A nanobody against a ribosomal-protein-alanine N-acetyltransferase

The target was ribosomal-protein-alanine N-acetyltransferase from Bacillales.

Target sequence: METERFLLRQMTLEDSPAVFEIFSDPDVTKDMGEAPFEHVAQAEDVIRFMNSLYEQNQAIRWGIIKKEDSTLVGTCGYNGWETNRGSRGEIAYDLAKKHWRQGYMSEILKKVITFGFETMGLNRIEAFTYLDAAPSIRLLQKMGFQEEGILRGYAYSQGKYLDNRCFSLLKQEWEESMK

Starting nanobody, numbered sequentially rather than by an antibody scheme: EVQLQASGGGLVQAGGSLRLSCAASGRLNSTYITAWFRQAPGKEREFVTAISWSGGIPSYTDSVKGRFTISRDNAKNTVYLEMNSLKPEDTAVYYCATGLSLFVNRRPRPSTFAYWGQGTQVTVSS

Modelled complex:
């Protein structure tokens, strides 16, 4: 799957050093509610886990490859979806800090959102942020997501229950925005 | 690869206690979450409790709060579930599962765990 500047592909263990570098940065992991990675074996486990969930049809997580130099700059996809009692999916994304503020994630998410609505057949795409995750909040608003409220004590992370903001985008809203 | 071995199940009378163990292959660190799920006959697998390998306050489903305690021993790479004041309703096959906290979402769900131990039977008689 491609955008102008990026290739979105399944990761392999050869991507582990780049994934480790991304998730060893506390600024990246803070907005995800995670401690920074301390060992490359954690990145190997992430890749194995993502691929295992993909094989089980439980989640999708692509590596984001910059076409210019073939570097892995982040990951994106869907943490899960519901198709039996509704049609909704949870979008997820991360980007190495040195690539922030260059319009990269906006370009990438346009493609991931299109995949969710057109290929996965979703009616609703959801996203969750921590209360003070300003870069992610701004990005979701830019992409046309609407904040629906605060889910109290919704996330269990690093031994605490934390509130989340819930954002959504409906297929009809997305189709209208493309006019 | 993470492999999990659950043990410690058995038959106990109501009001009794059991301790379950979930031993993991390899060393787990602060980015992992281990959870206990249980499945009674004819029912769906349900969340019981979870602990982060970074520490912090464990989470519990409401029906076990105050009776069950999850803990971990980093040196042995093992998670324990101490079950006290057991009730017949606690009868189930108990499963331990491990996932990275990146994918164990805002609430632990079976779909967000990729590594599962074999079940251990807990039977609580009246």
């Amino acid at each position: 799957m491609e955008t102008e500047r990026f290739l979105l592909r399944q990761m392999t263990l050869e991507d582990s050093p780049a994934v480790f570098e991304i998730f060893s940065d506390p600024d990246v992991t803070k907005d995800m509610g995670e401690a920074p990675f301390e060992h490359v074996a954690q990145a190997e486990d992430v890749i194995r886990f993502m691929n295992s969930l993909y094989e089980q049809n439980q989640a999708i997580r692509w590596g984001i490859i910059k076409k210019e130099d073939s570097t892995l700059v982040g990951t994106c996809g869907y943490n899960g979806w519901e198709t039996n009692r509704g049609s909704r999916g949870e979008i997820a994304y991360d980007l190495a800090k040195k690539h922030w503020r260059q319009g990269y994630m906006s370009e990438i998410l346009k493609k991931v959102i299109t995949f969710g609505f057109e290929t996965m057949g979703l009616n609703r795409i959801e996203a969750f942020t921590y209360l003070d995750a300003a870069p992610s909040i701004r990005l979701l608003q830019k992409m046309g997501f609407q904040e629906e409220g605060i889910l109290r004590g919704y996330a269990y992370s690093q031994g605490k229950y934390l509130d989340n903001r819930c954002f959504s985008l409906l297929k009809q809203e997305w189709e209208e925005s493309m006019k | 690869e993470v492999q999990l071995q659950a043990s410690g199940g058995g038959l106990v009378q109501a009001g009794g206690s059991l301790r379950l163990s979930c031993a993991a292959s390899g060393r787990l660190n602060s980015t992992y979450i281990t959870a206990w799920f249980r499945q009674a006959p004819g029912k769906e697998r349900e969340f019981v409790t979870a602990i982060s390998w970074s520490g912090g306050i464990p989470s519990y489903t409401d029906s076990v709060k105050g009776r069950f305690t999850i803990s971990r021993d980093n040196a042995k790479n093992t998670v324990y579930l101490e079950m006290n004041s057991l009730k017949p309703e606690d009868t189930a096959v108990y499963y331990c599962a491990t996932g990275l906290s990146l994918f164990v979402n805002r609430r632990p769900r079976p779909s967000t765990f990729a590594y599962w131990g074999q079940g251990t039977q807990v039977t609580v008689s009246s």

All structures and outcomes described here were computed, and none was measured experimentally.

1. The swaps N29D in CDR1 and L102M in CDR3 were predicted to improve binding greatly. The starting nanobody had no reliable placement on the target. Now D29 hydrogen-bonded to target Q42, despite lying near the like-charged E38, and the flexible, nonpolar M102 rested against target F23 and E34. Either swap might have anchored the complex, and the pair became the working design.

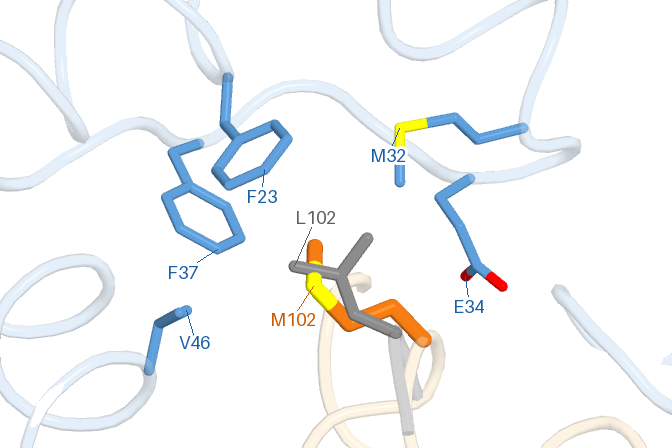
L102M beside target F23, M32, E34, F37 and V46, with the old side chain gray, the new one orange and target residues blue. Each close-up shows one of several predicted models, with close polar atoms joined by dashes; the text goes by what most predictions agree on, which may be fewer bonds.

2. S30T and T31L, both in CDR1, were expected to hurt badly. S30 had only grazed target A35, but T31 had lain against A35 and F37 and hydrogen-bonded to Q42. Leucine is larger and lacks a hydroxyl, which may explain why no dependable pose remained. Both swaps were dropped.

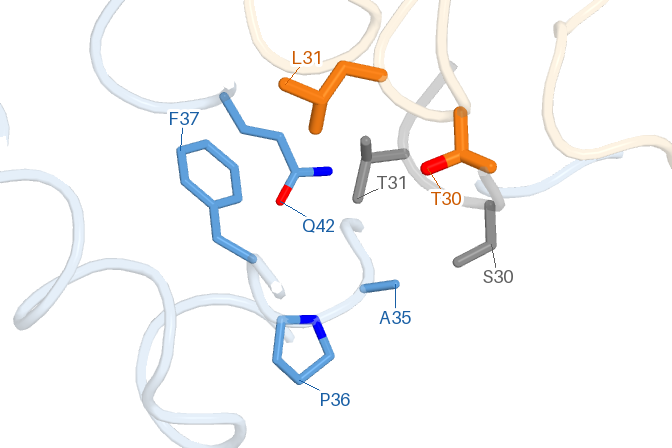
T31L and S30T near target A35, P36, F37 and Q42.

3. R107F in CDR3 was predicted to impair binding and was not kept. Arginine had formed a salt bridge with target E90, whereas phenylalanine leaned on Y154. The aromatic contact apparently did not repay the lost charge pair.

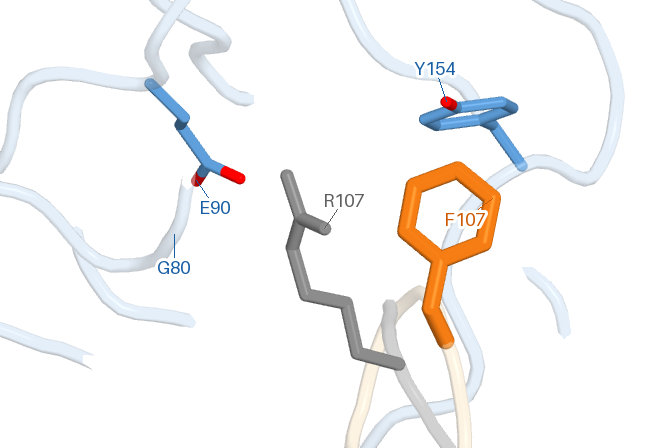
R107F with target G80, E90 and Y154.

4. Combining I51Y in CDR2 with S101H in CDR3 was predicted to destabilize the complex severely, and the design was discarded. I51 had been marginal to target Y156, while S101 had hydrogen-bonded to target E34 and S157. The nanobody could no longer be placed with confidence, perhaps because one or both rings needed too much room.

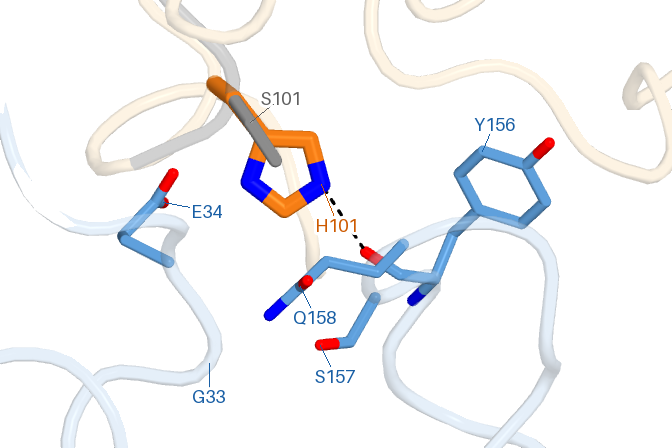
S101H among target G33, E34, Y156, S157 and Q158.

5. The CDR3 swaps S101D and M102H were expected to hurt greatly and were rejected. The pose again became uncertain. Aspartate would put a negative charge where serine had bonded to target E34, and histidine would put a polar ring where methionine had met target F23. Either mismatch could have been responsible.

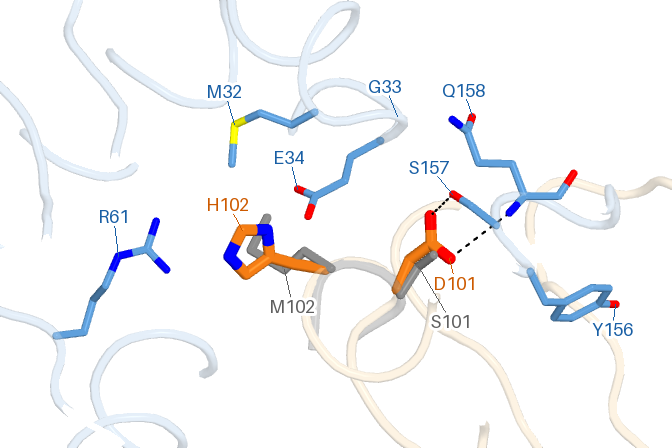
M102H and S101D near target M32, E34, R61 and S157.

6. On its own, T112R in CDR3 was predicted to stabilize the complex substantially. Threonine had scarcely reached target F49, whereas arginine hydrogen-bonded to the backbone of target N79. Its length and hydrogen-bond donors probably turned an underused position into an anchor. R112 joined the working design.

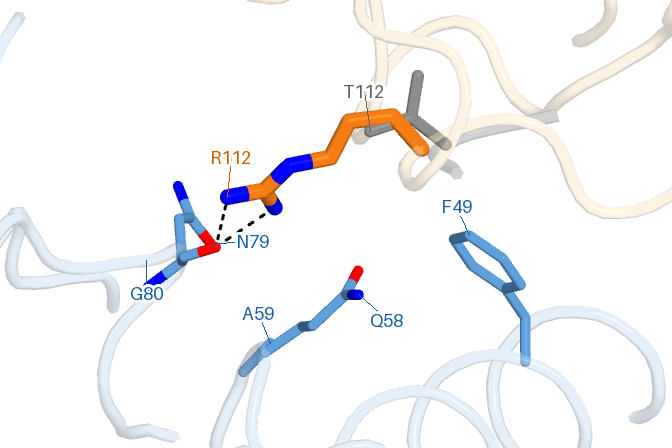
T112R with target F49, Q58, A59, N79 and G80.

7. For T31M in CDR1 with P58Y in CDR2, the prediction was sharply impaired binding. M31 touched target F37, Q42 and D45 but lacked threonine's hydrogen bond to Q42, and Y58 lay against target Y156. Binder R27 gained a salt bridge to target D45, while binder I33 and S52 lost hold of target Y156 and Q158. The larger side chains may have shifted the loops, and neither was retained.

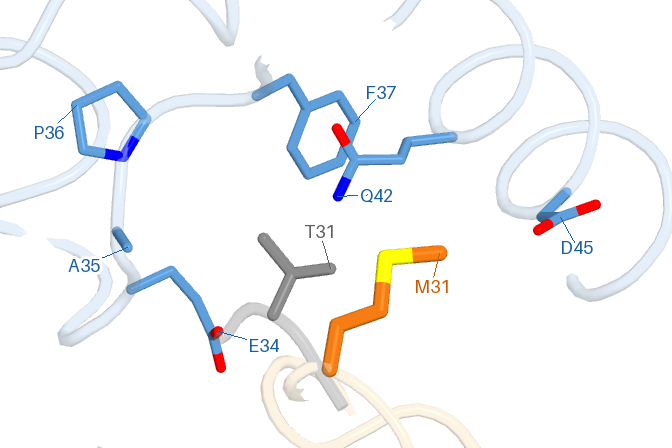
T31M near target A35, F37, Q42 and D45.

8. Y32W in CDR1 and I57T in CDR2 were expected to help, and both entered the working design. Tryptophan traded tyrosine's hydrogen bond to target D45 for contact with D45 and F49, and binder L100 also reached F49. T57 preserved isoleucine's main-chain bonds to target Y156 and G159. Broader coverage of the target helix may have outweighed the lost hydrogen bonds, including that from binder T31 to target Q42.

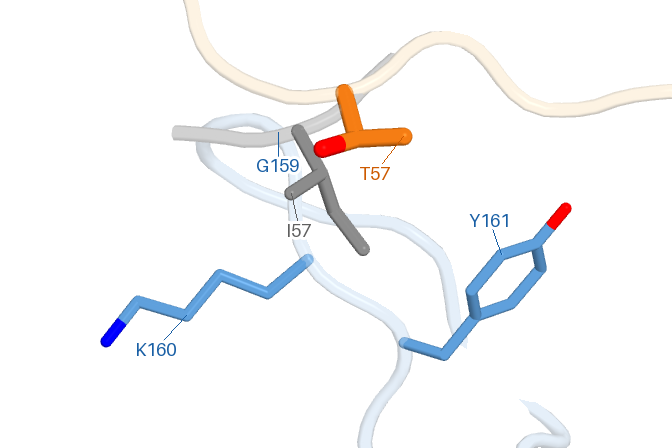
I57T beside target G159, K160 and Y161.

9. F103E with R106L, both in CDR3, was predicted to destabilize the complex heavily and was abandoned. F103 had covered target V46, F49 and M50, a hydrophobic patch ill suited to glutamate. R106 had made a salt bridge to target E90 and hydrogen bonds to N164 and the F128 backbone, which a leucine side chain cannot form. No convincing pose survived.

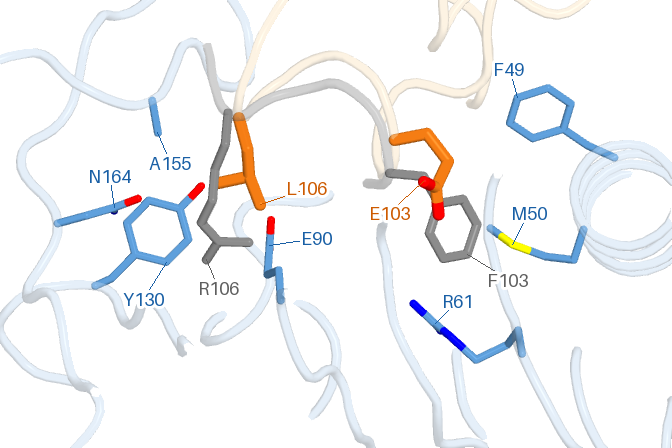
R106L and F103E with target F49, M50, E90, Y130 and N164.

10. S59H in CDR2 and F103L in CDR3 were predicted to impair binding markedly, so the working design stood. H59 kept serine's contacts with target Y156 and Y161, including the hydrogen bond. L103 still met target F49 and M50 but exchanged V46 for N79. Leucine may have filled the patch less well than an aromatic ring, although H59 could have contributed.

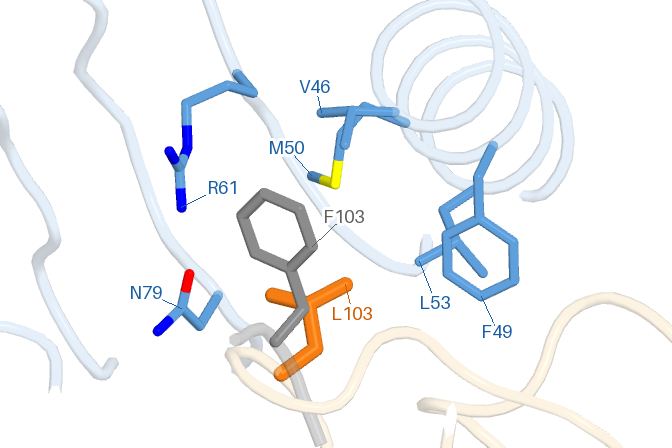
F103L among target V46, F49, M50, L53, R61 and N79.

11. N105P in CDR3 was expected to hurt and was set aside. Proline retained the main-chain hydrogen bond with target Y156 but lost asparagine's bonds to E34 and Y130, a plausible cost in this design.

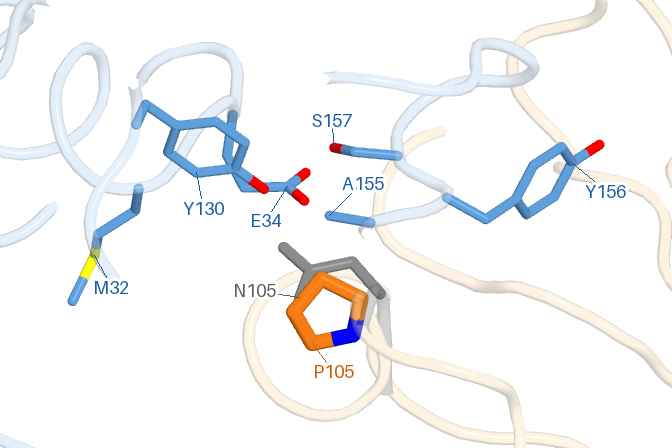
N105P near target E34, Y130, A155 and Y156.

12. A large loss of stability was predicted for the CDR3 pair G99V and N105Y, which was not adopted. G99 had only brushed target F49, while N105 had bonded to target E34, Y130 and Y156. Valine may have restricted the loop, or tyrosine may have crowded the site, leaving the pose unresolved.

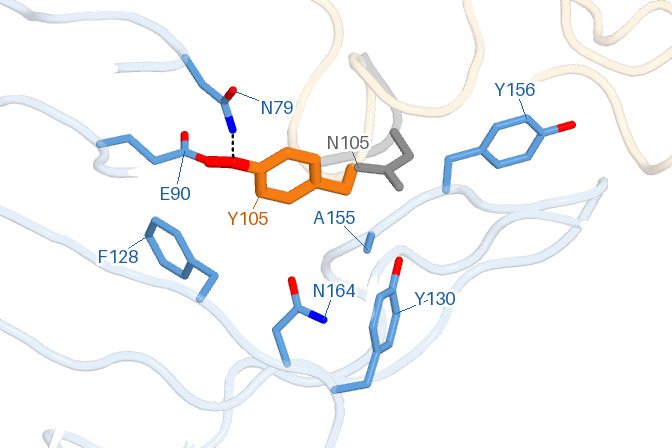
N105Y with target N79, E90, F128, Y130 and Y156.

13. I51L in CDR2 with A114L in CDR3 was expected to hurt considerably, and the working design was unchanged. Position 51 stayed peripheral to target Y156. A114 had fitted against target F49 and L53, with its backbone bonded to Q56, but L114 kept only F49. Binder W32 also lost contact with F49, suggesting that the added bulk displaced the nanobody.

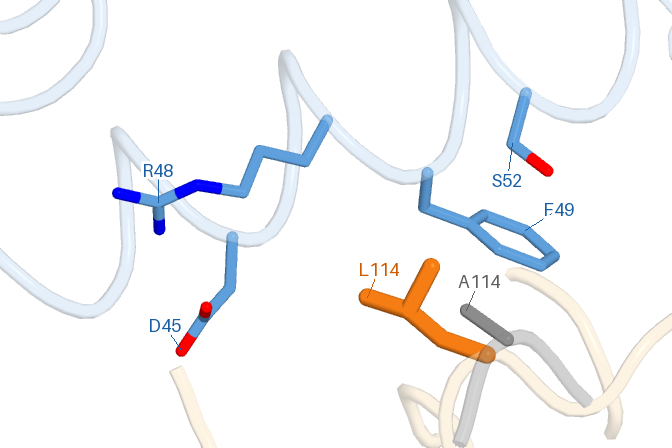
A114L near target D45, R48, F49 and S52, with the old binder laid onto the new pose.

14. G56D in CDR2, together with L100F and F113E in CDR3, was predicted to impair binding severely and was discarded. L100 had nestled against target D45, V46 and F49, while G56 had skimmed target G159 and F113 had skimmed F49 and L53. The design had no trustworthy pose, and the effects of extra bulk and new negative charges could not be separated.

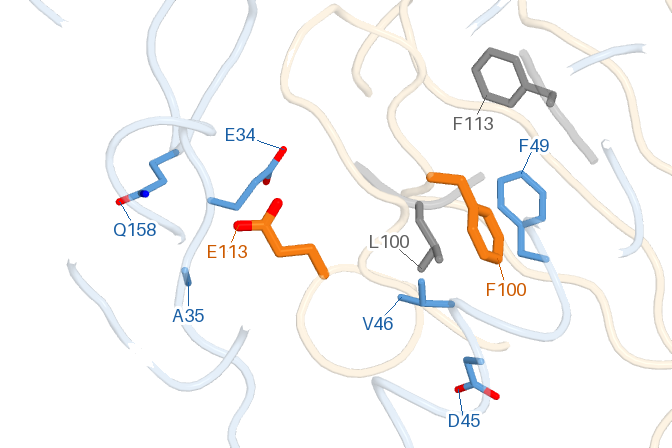
L100F and F113E with target E34, D45, V46 and F49.

15. S54A in CDR2, with R107P and F113Y in CDR3, was predicted to improve binding, and all were carried forward. A54 made firmer contact with target Q158, and Y113 remained peripheral. P107 stayed against target Y154 but lost a main-chain bond to it. R107 had already ceased pairing with target E90, so replacing it probably cost less than in design 3. No single swap could be credited.

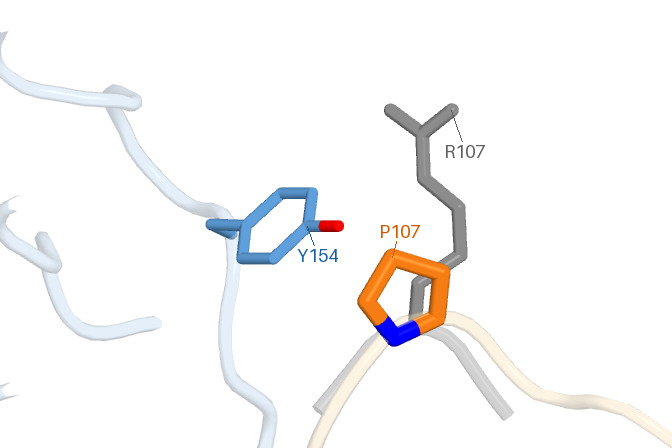
R107P beside target Y154.

16. I51L in CDR2, with N105P and R109E in CDR3, was predicted to stabilize the complex and was kept. L51 remained marginal, and P105 again gave up the bonds to target E34 and Y130. R109 had paired with target E82 while lying near the like-charged R88, whereas E109 had no lasting contact. Binder P107 reached target Y156, but binder R106 lost target F128 and N164. These contacts did not readily explain the gain, though it showed that a swap unfavorable alone could be accommodated in another context.

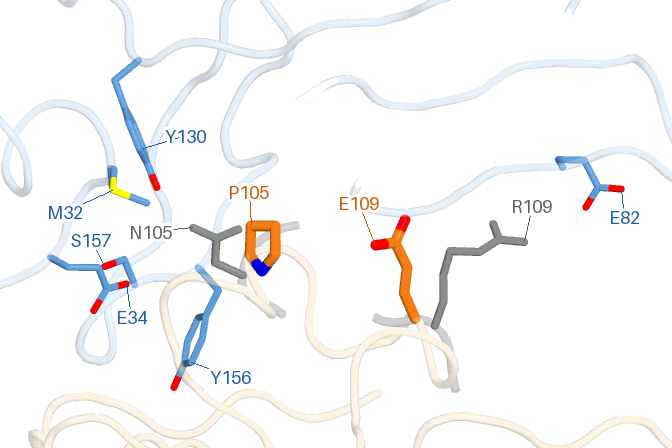
N105P and R109E with target M32, E34, E82, Y130, Y156 and S157.

Design 16 was the best overall, with a confidently modelled interface and far better predicted binding than the start.

Final nanobody: EVQLQASGGGLVQAGGSLRLSCAASGRLDSTWITAWFRQAPGKEREFVTALSWAGGTPSYTDSVKGRFTISRDNAKNTVYLEMNSLKPEDTAVYYCATGLSMFVPRPPEPSRYAYWGQGTQVTVSS

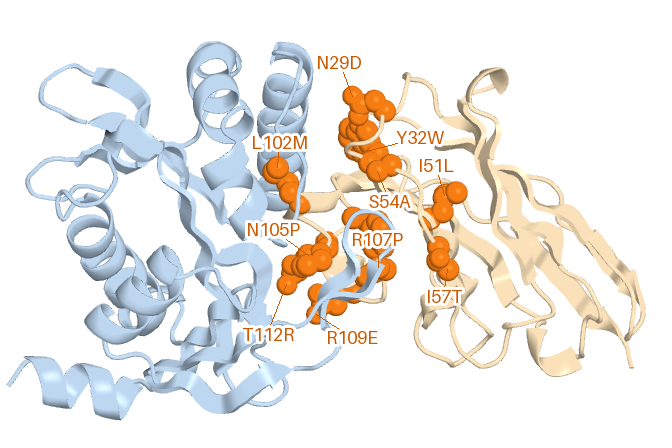
The whole final complex, with the target pale blue, the binder pale orange and side chains that differ from the start shown as orange spheres.

The predictions favored a hydrophobic CDR3 core, with binder L100 and aromatic F103 over target V46 and F49, and M102 against target F23 and F37. Around it, they favored long, positive side chains at binder 106 and 112, both of which finally paired with target E90. Small residues suited the edges: T31 by target F37 and Q42, S101 bonded to target E34, and A114 against target F49 and L53. Binder D29 and W32 met the target helix at Q42 and D45, while T57, S59 and P105 held the hairpin from target Y156 to Y161, largely through main-chain bonds.

The predictions argued against extra bulk at binder 31, 101 and 114, and against charged or polar replacements in the hydrophobic core, although that evidence came from combined swaps. Proline at 105 and removal of arginine at 107 appeared acceptable only alongside suitable changes elsewhere.